# A minibinder and its variants against the ATP synthase epsilon chain

The starting design is a 70-residue minibinder that lays two helices across strands and loops of its target, the ATP synthase epsilon chain from Aquificota. All structures and binding outcomes here are computed, not measured.

Target: MYRLDVVTPTGSVFSGDVYQTVITTADGEIGILENHMLLLTNITPGKLRIEKADGEVKEFAVTYGVLDVRGDKVIALVEEVFELDEINVDNEKQLLEEANQKLQNENLSEEEKEHYEKQRSRSQALLNLASAKV

Starting design: QTKTIVKTLYKFVKSFKENNPEDFDEPIFDLFMEFLNSIKSEELKKEIEKIKELAREVYKKYEEIMKAKQ

Co-folded model of the target and the binder:
């Protein structure tokens, strides 16, 4: 087992010993076991699954962030964390529609385009998780 | 990418500074400094050091807030 810390701008969401962490990254979904090779990468919106050392499984929806994997320690910094049943579907549909509408504008700056592309990807991932929780 | 990672770390520290410096306690500060120290990039060295200084500033605010609550 190894230490996992999951932190948001509002504080720590999880701190403890775990057997496995499964998280979505820029390179795809990865599973992290003890003594995983060193990895520093971006977290992308998706499901976070934690198998605690006592065998309990916790699942969350996370958005953008960064992941630092070091043998016996893993740190995940994520912008937002939601319980799967706390995802506000109507709000995320509205944000997805807004992003799609904004991205139709040919005159967006690169910064604006990146912002709405991230909003689209974030809200789409959250909606997928809310609809697929079975 | 290292550049996106550094940008995200900046956003996190800035959010603590602007919204909830009372939550940037010693364990959180230490995690951020460990994370920042793990990034090996000559290209982004100056940006990383600026974020470390910002994190120290936010931790100082946390300490001031806690001292005022004594």

On the binder's first helix, Ile5 rests against target Leu40, Thr41 and Val66, while Phe12 and Phe16 cover the target loop at Thr8 and Pro9. On the second, Leu31, Phe32 and Phe35 cover a patch around target Ile75 and Leu77, and Glu34 forms salt bridges with target Arg70 and Lys73.

Each mutant is made from and compared with the baseline, the best design so far.

## F16A

How does F16A alter the way the binder recognises the target?

Prediction: Recognition worsens. Phe16 lies against target Thr8 and Pro9, which alanine is probably too short to reach. The mutant cannot be placed reliably on the target.

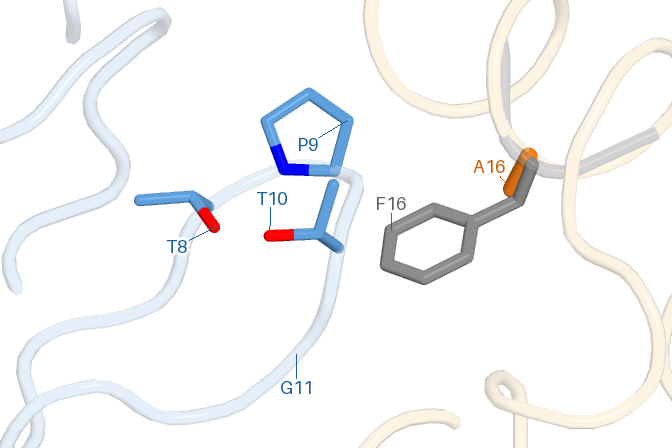
F16A laid onto the baseline pose near target Thr8 and Pro9, with the old side chain gray, the new one orange and target residues blue. Here and below, any dashes link polar atoms that lie close in one sampled model; a bond that most other predictions lack is treated as absent in the text.

## S15T

True or false: the S15T mutant would outperform the baseline in binding.

Prediction: False, the two would roughly tie. Ser15 only grazes target Pro9, whereas threonine's extra bulk settles against it. Binder Leu9 and Ile39 also gain packing, but binder Asn20 loses its hydrogen bond to the Pro9 backbone, perhaps cancelling the benefit. Serine stays.

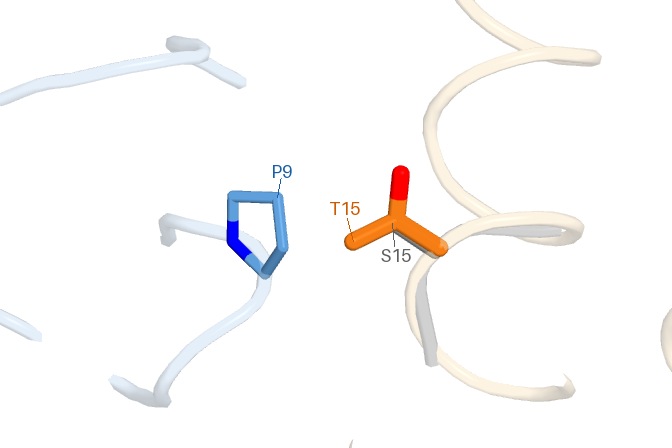
S15T beside target Pro9.

## I5M

Say we engineer I5M into the binder. Gain, loss, or no real change in binding?

Prediction: Gain. Methionine meets target Leu40, Thr41 and Val66 just as isoleucine does, and binder Leu9 now reaches Val66. The flexible, unbranched chain may fit this largely hydrophobic patch more comfortably. This mutant becomes the baseline.

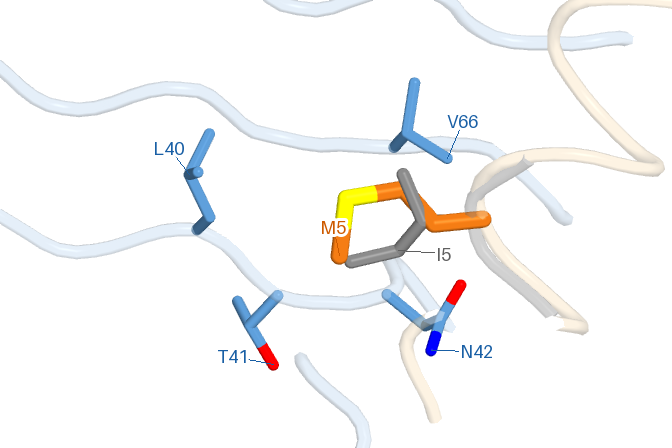
I5M among target Leu40, Thr41, Asn42 and Val66.

## L31Y

Does the L31Y mutant hold on to the target more tightly?

Prediction: Seemingly not; its grip loosens greatly. Leu31 sits against target Asp5 and Ile75, where tyrosine's ring may be too bulky. No dependable bound arrangement emerges.

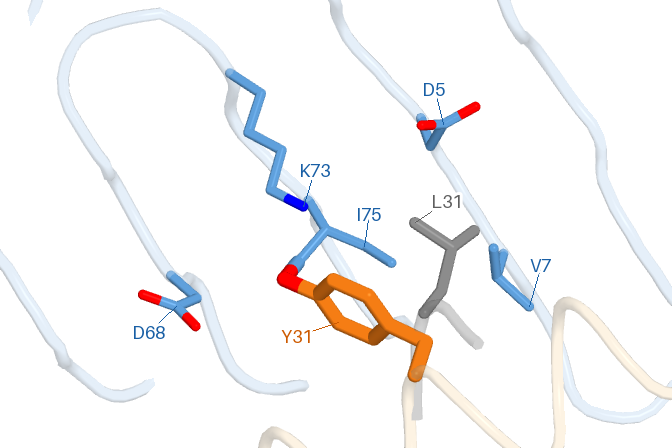
L31Y near target Asp5, Val7 and Ile75.

## M5L

In your view, does M5L make the binder stick better?

Prediction: No, it makes binding much worse. Met5 fits against target Leu40, Thr41 and Val66, but with leucine the binder's placement is uncertain. Since isoleucine, methionine and leucine are all hydrophobic, shape probably separates them.

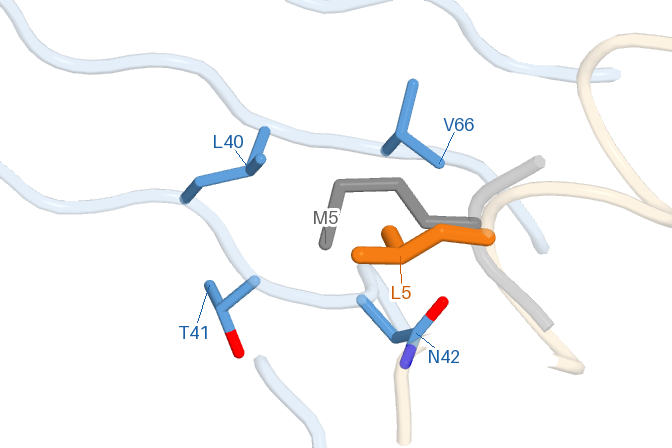
M5L among target Leu40, Thr41, Asn42 and Val66.

## N20L and E34D

How do N20L and E34D together alter recognition of the target?

Prediction: Recognition worsens sharply. In the binder's loop, Leu20 cannot replace asparagine's hydrogen bond to the backbone of target Pro9. The shorter Asp34 gives up glutamate's salt bridges to target Arg70 and Lys73, merely brushing the lysine. Either substitution, or both, could be responsible.

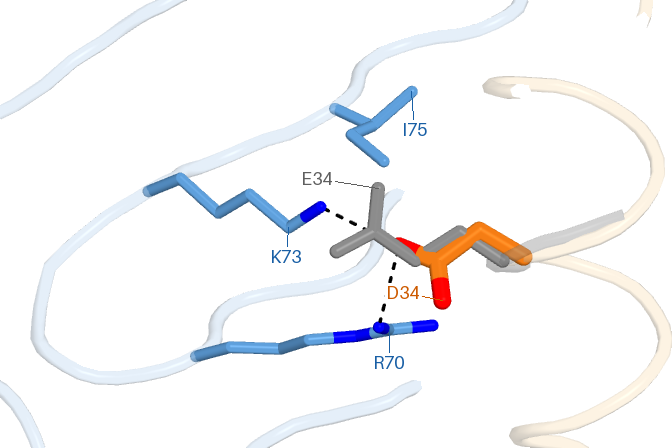
E34D near target Arg70, Lys73 and Ile75.

## L9K

True or false: the L9K mutant would bind better than the baseline.

Prediction: False, it would fall far short. Leu9 leans on target Val66, and lysine likely brings a charge into a nonpolar contact. The mutant has no convincing docked position.

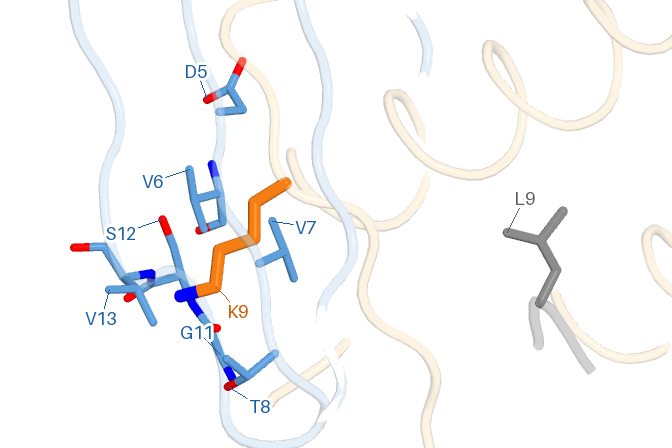
L9K laid onto the baseline pose, with target Asp5, Val7, Thr8 and their neighbours.

## M5Q and F16D

Say we introduce M5Q and F16D. Does binding gain, lose or stay level?

Prediction: A large loss. Polar side chains replace Met5, against target Leu40, Thr41 and Val66, and Phe16, against target Pro9. Lost hydrophobic packing is a plausible cause, but the complex is uncertain and the two effects cannot be separated.

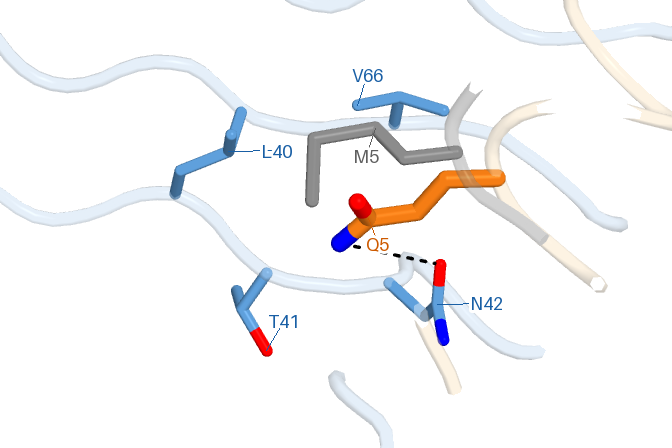
M5Q among target Leu40, Thr41, Asn42 and Val66.

## E34K

Does the E34K mutant grip the target more tightly?

Prediction: Seemingly not; its hold is far weaker. Glu34 pairs with the positive target residues Arg70 and Lys73, so lysine probably turns attraction into repulsion. Its new contacts cannot be assigned with confidence.

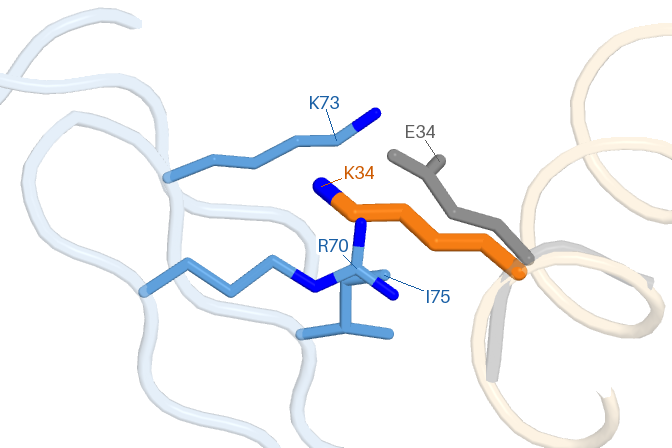
E34K laid onto the baseline pose near target Arg70, Lys73 and Ile75.

## F12L and E34Y

Would you expect F12L with E34Y to make the binder stick better?

Prediction: No, binding gets worse. Leu12 keeps phenylalanine's contacts with target Pro9, Leu77 and Glu79 but loses Thr8 and Val78. Tyr34 trades glutamate's salt bridges for hydrogen bonds and packing with target Asp68 and Arg70. Binder Asn20 also loses its hydrogen bond. Any of these changes may contribute.

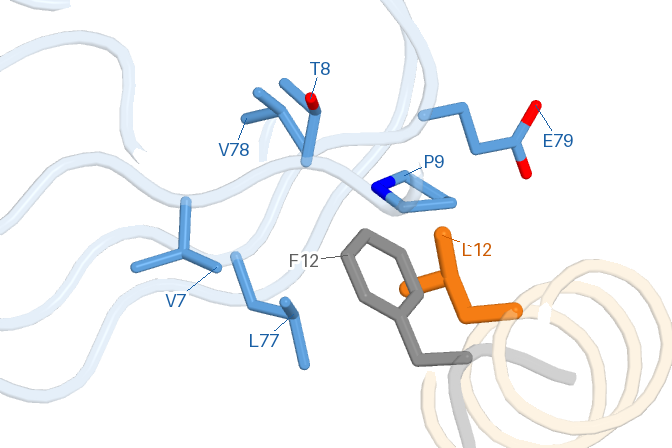
F12L near target Thr8, Pro9, Leu77, Val78 and Glu79.

## K11H and I28T

How do K11H and I28T change recognition of the target?

Prediction: Recognition worsens. His11 lacks lysine's salt bridge to target Glu79, though it also removes a positive charge near target Lys118. Ile28 skims target Val7, Gly11 and Ser12, and Thr28 only Val7. The missing salt bridge may matter, as may the loss of binder Asn20's hydrogen bond, but neither substitution is tested alone.

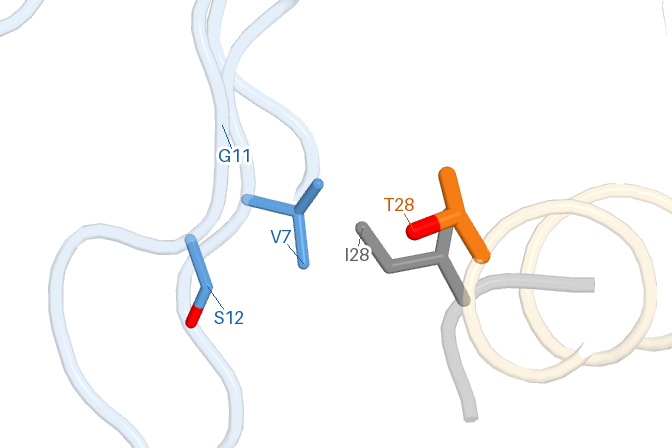
I28T near target Val7, Gly11 and Ser12.

## E34D and S38D

True or false: the mutant with E34D and S38D would outperform the baseline.

Prediction: True, by a wide margin. Asp34 still touches target Arg70 and keeps the salt bridge to Lys73, while the bridge to Arg70 passes to binder Asp38. Position 38 exchanges serine's hydrogen bond to target Asp68 for packing against Leu40 and Asp68.

Giving each positive target residue its own acidic partner may outweigh the repulsion from Asp68. E34D also appears in the poor N20L mutant, so the credit belongs to the pair, which joins I5M in the baseline.

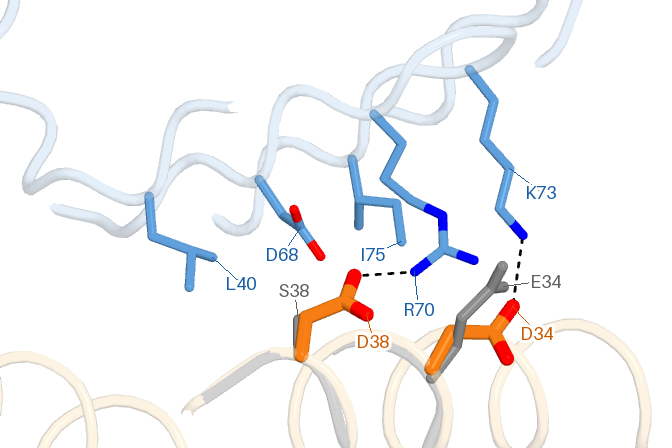
E34D and S38D near target Leu40, Asp68, Arg70 and Lys73.

## F12K

Say we build in F12K. Gain, loss, or no real change?

Prediction: A large loss. Phe12 spans target Thr8, Pro9, Leu77, Val78 and Glu79. Lysine probably cannot replace that broad ring, even with an acid nearby, and no trustworthy complex results.

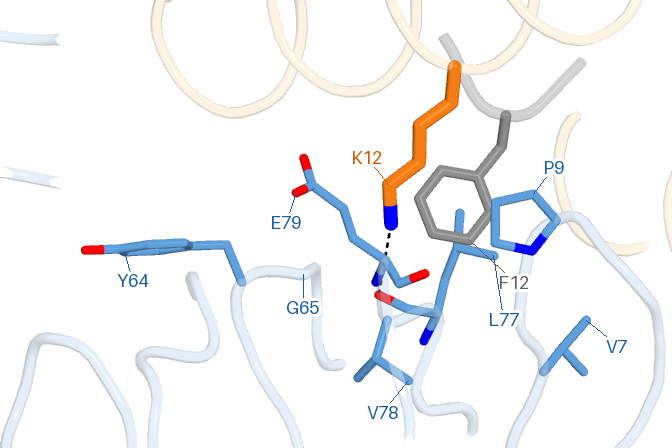
F12K near target Pro9, Leu77, Val78 and Glu79.

## D34H

Does the D34H mutant hold the target more firmly?

Prediction: Seemingly not; its grip loosens. Histidine rests against target Arg70 and Ile75 but loses aspartate's salt bridge to Lys73, and binder Asp38 slips away from target Leu40. Packing appears to be a poor substitute for negative charge here.

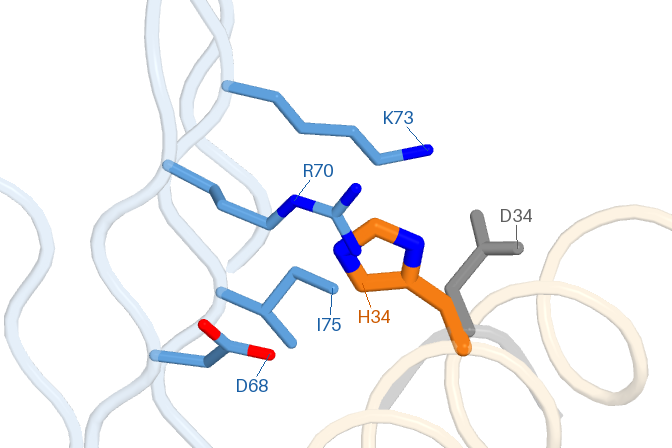
D34H near target Asp68, Arg70, Lys73 and Ile75.

## E26K

What do you think: does E26K help the binder stick?

Prediction: No, it makes binding worse. Neither glutamate nor lysine at this second-helix position touches the target consistently, so the contacts do not explain the result.

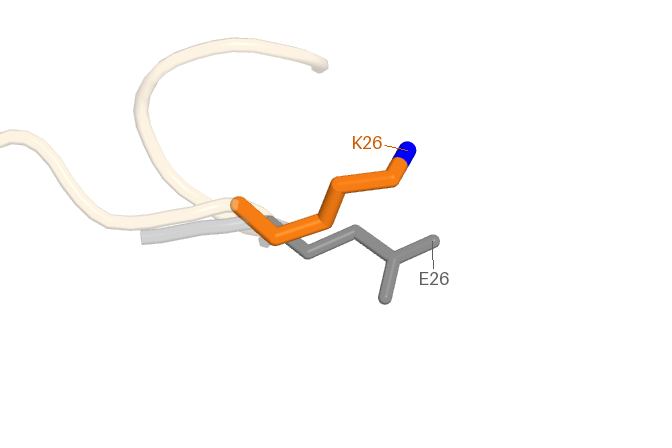
E26K, with no target residue close enough to draw.

## F35V

How does F35V alter the way the binder recognises the target?

Prediction: Recognition improves. Valine keeps phenylalanine's contacts with target Asp68, Ile75 and Leu77 but gives up Leu40, Val66 and Leu67. Binder Met5 gains a backbone hydrogen bond with target Asn42, and binder Ser15 meets target Pro9. Binder Phe12 swaps target Glu79 for Val7, while binder Asp38 leaves target Leu40. The smaller side chain may let the helices settle differently. The substitution is kept.

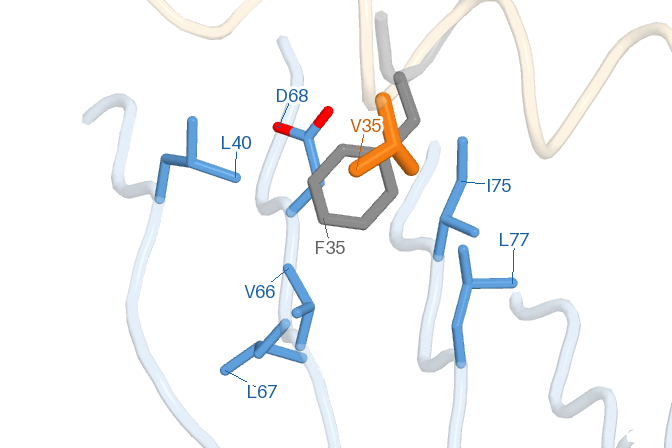
F35V near target Leu40, Val66, Asp68, Ile75 and Leu77.

## The design with I5M, E34D, F35V and S38D

This is the best design of the series, predicted to bind far better than the start and with a confidently modelled interface.

Final design: QTKTMVKTLYKFVKSFKENNPEDFDEPIFDLFMDVLNDIKSEELKKEIEKIKELAREVYKKYEEIMKAKQ

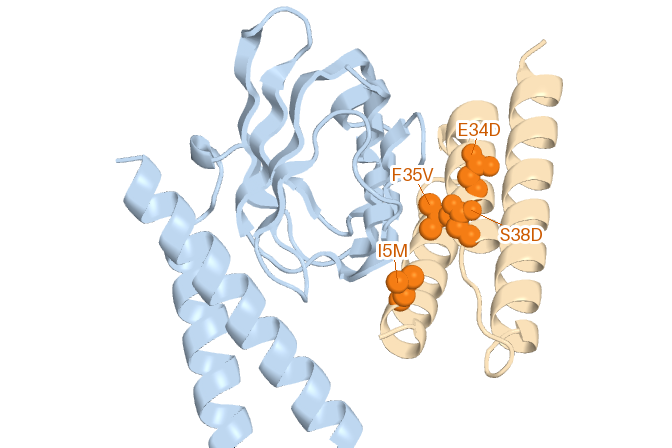
The final complex, with the target pale blue, the binder pale orange and the side chains from I5M, E34D, F35V and S38D as orange spheres.

## What this target wants from a binder

On the binder's first helix, the predictions favor well-shaped hydrophobic side chains: methionine at 5 and leucine at 9 against target Val66, and phenylalanines at 12 and 16 around target Pro9. On the second, they favor moderate size near target Ile75, with leucine at 31 and valine at 35.

Beside this core, they favor aspartates together at 34 and 38, facing target Lys73 and Arg70. Binder Lys11 and Asn20 also seem worth keeping, although the evidence comes from double mutants.

The predictions argue against lysine at 9, 12, 26 or 34, alanine at 16 and tyrosine at 31. Even a conservative substitution can be costly, as leucine at 5 shows.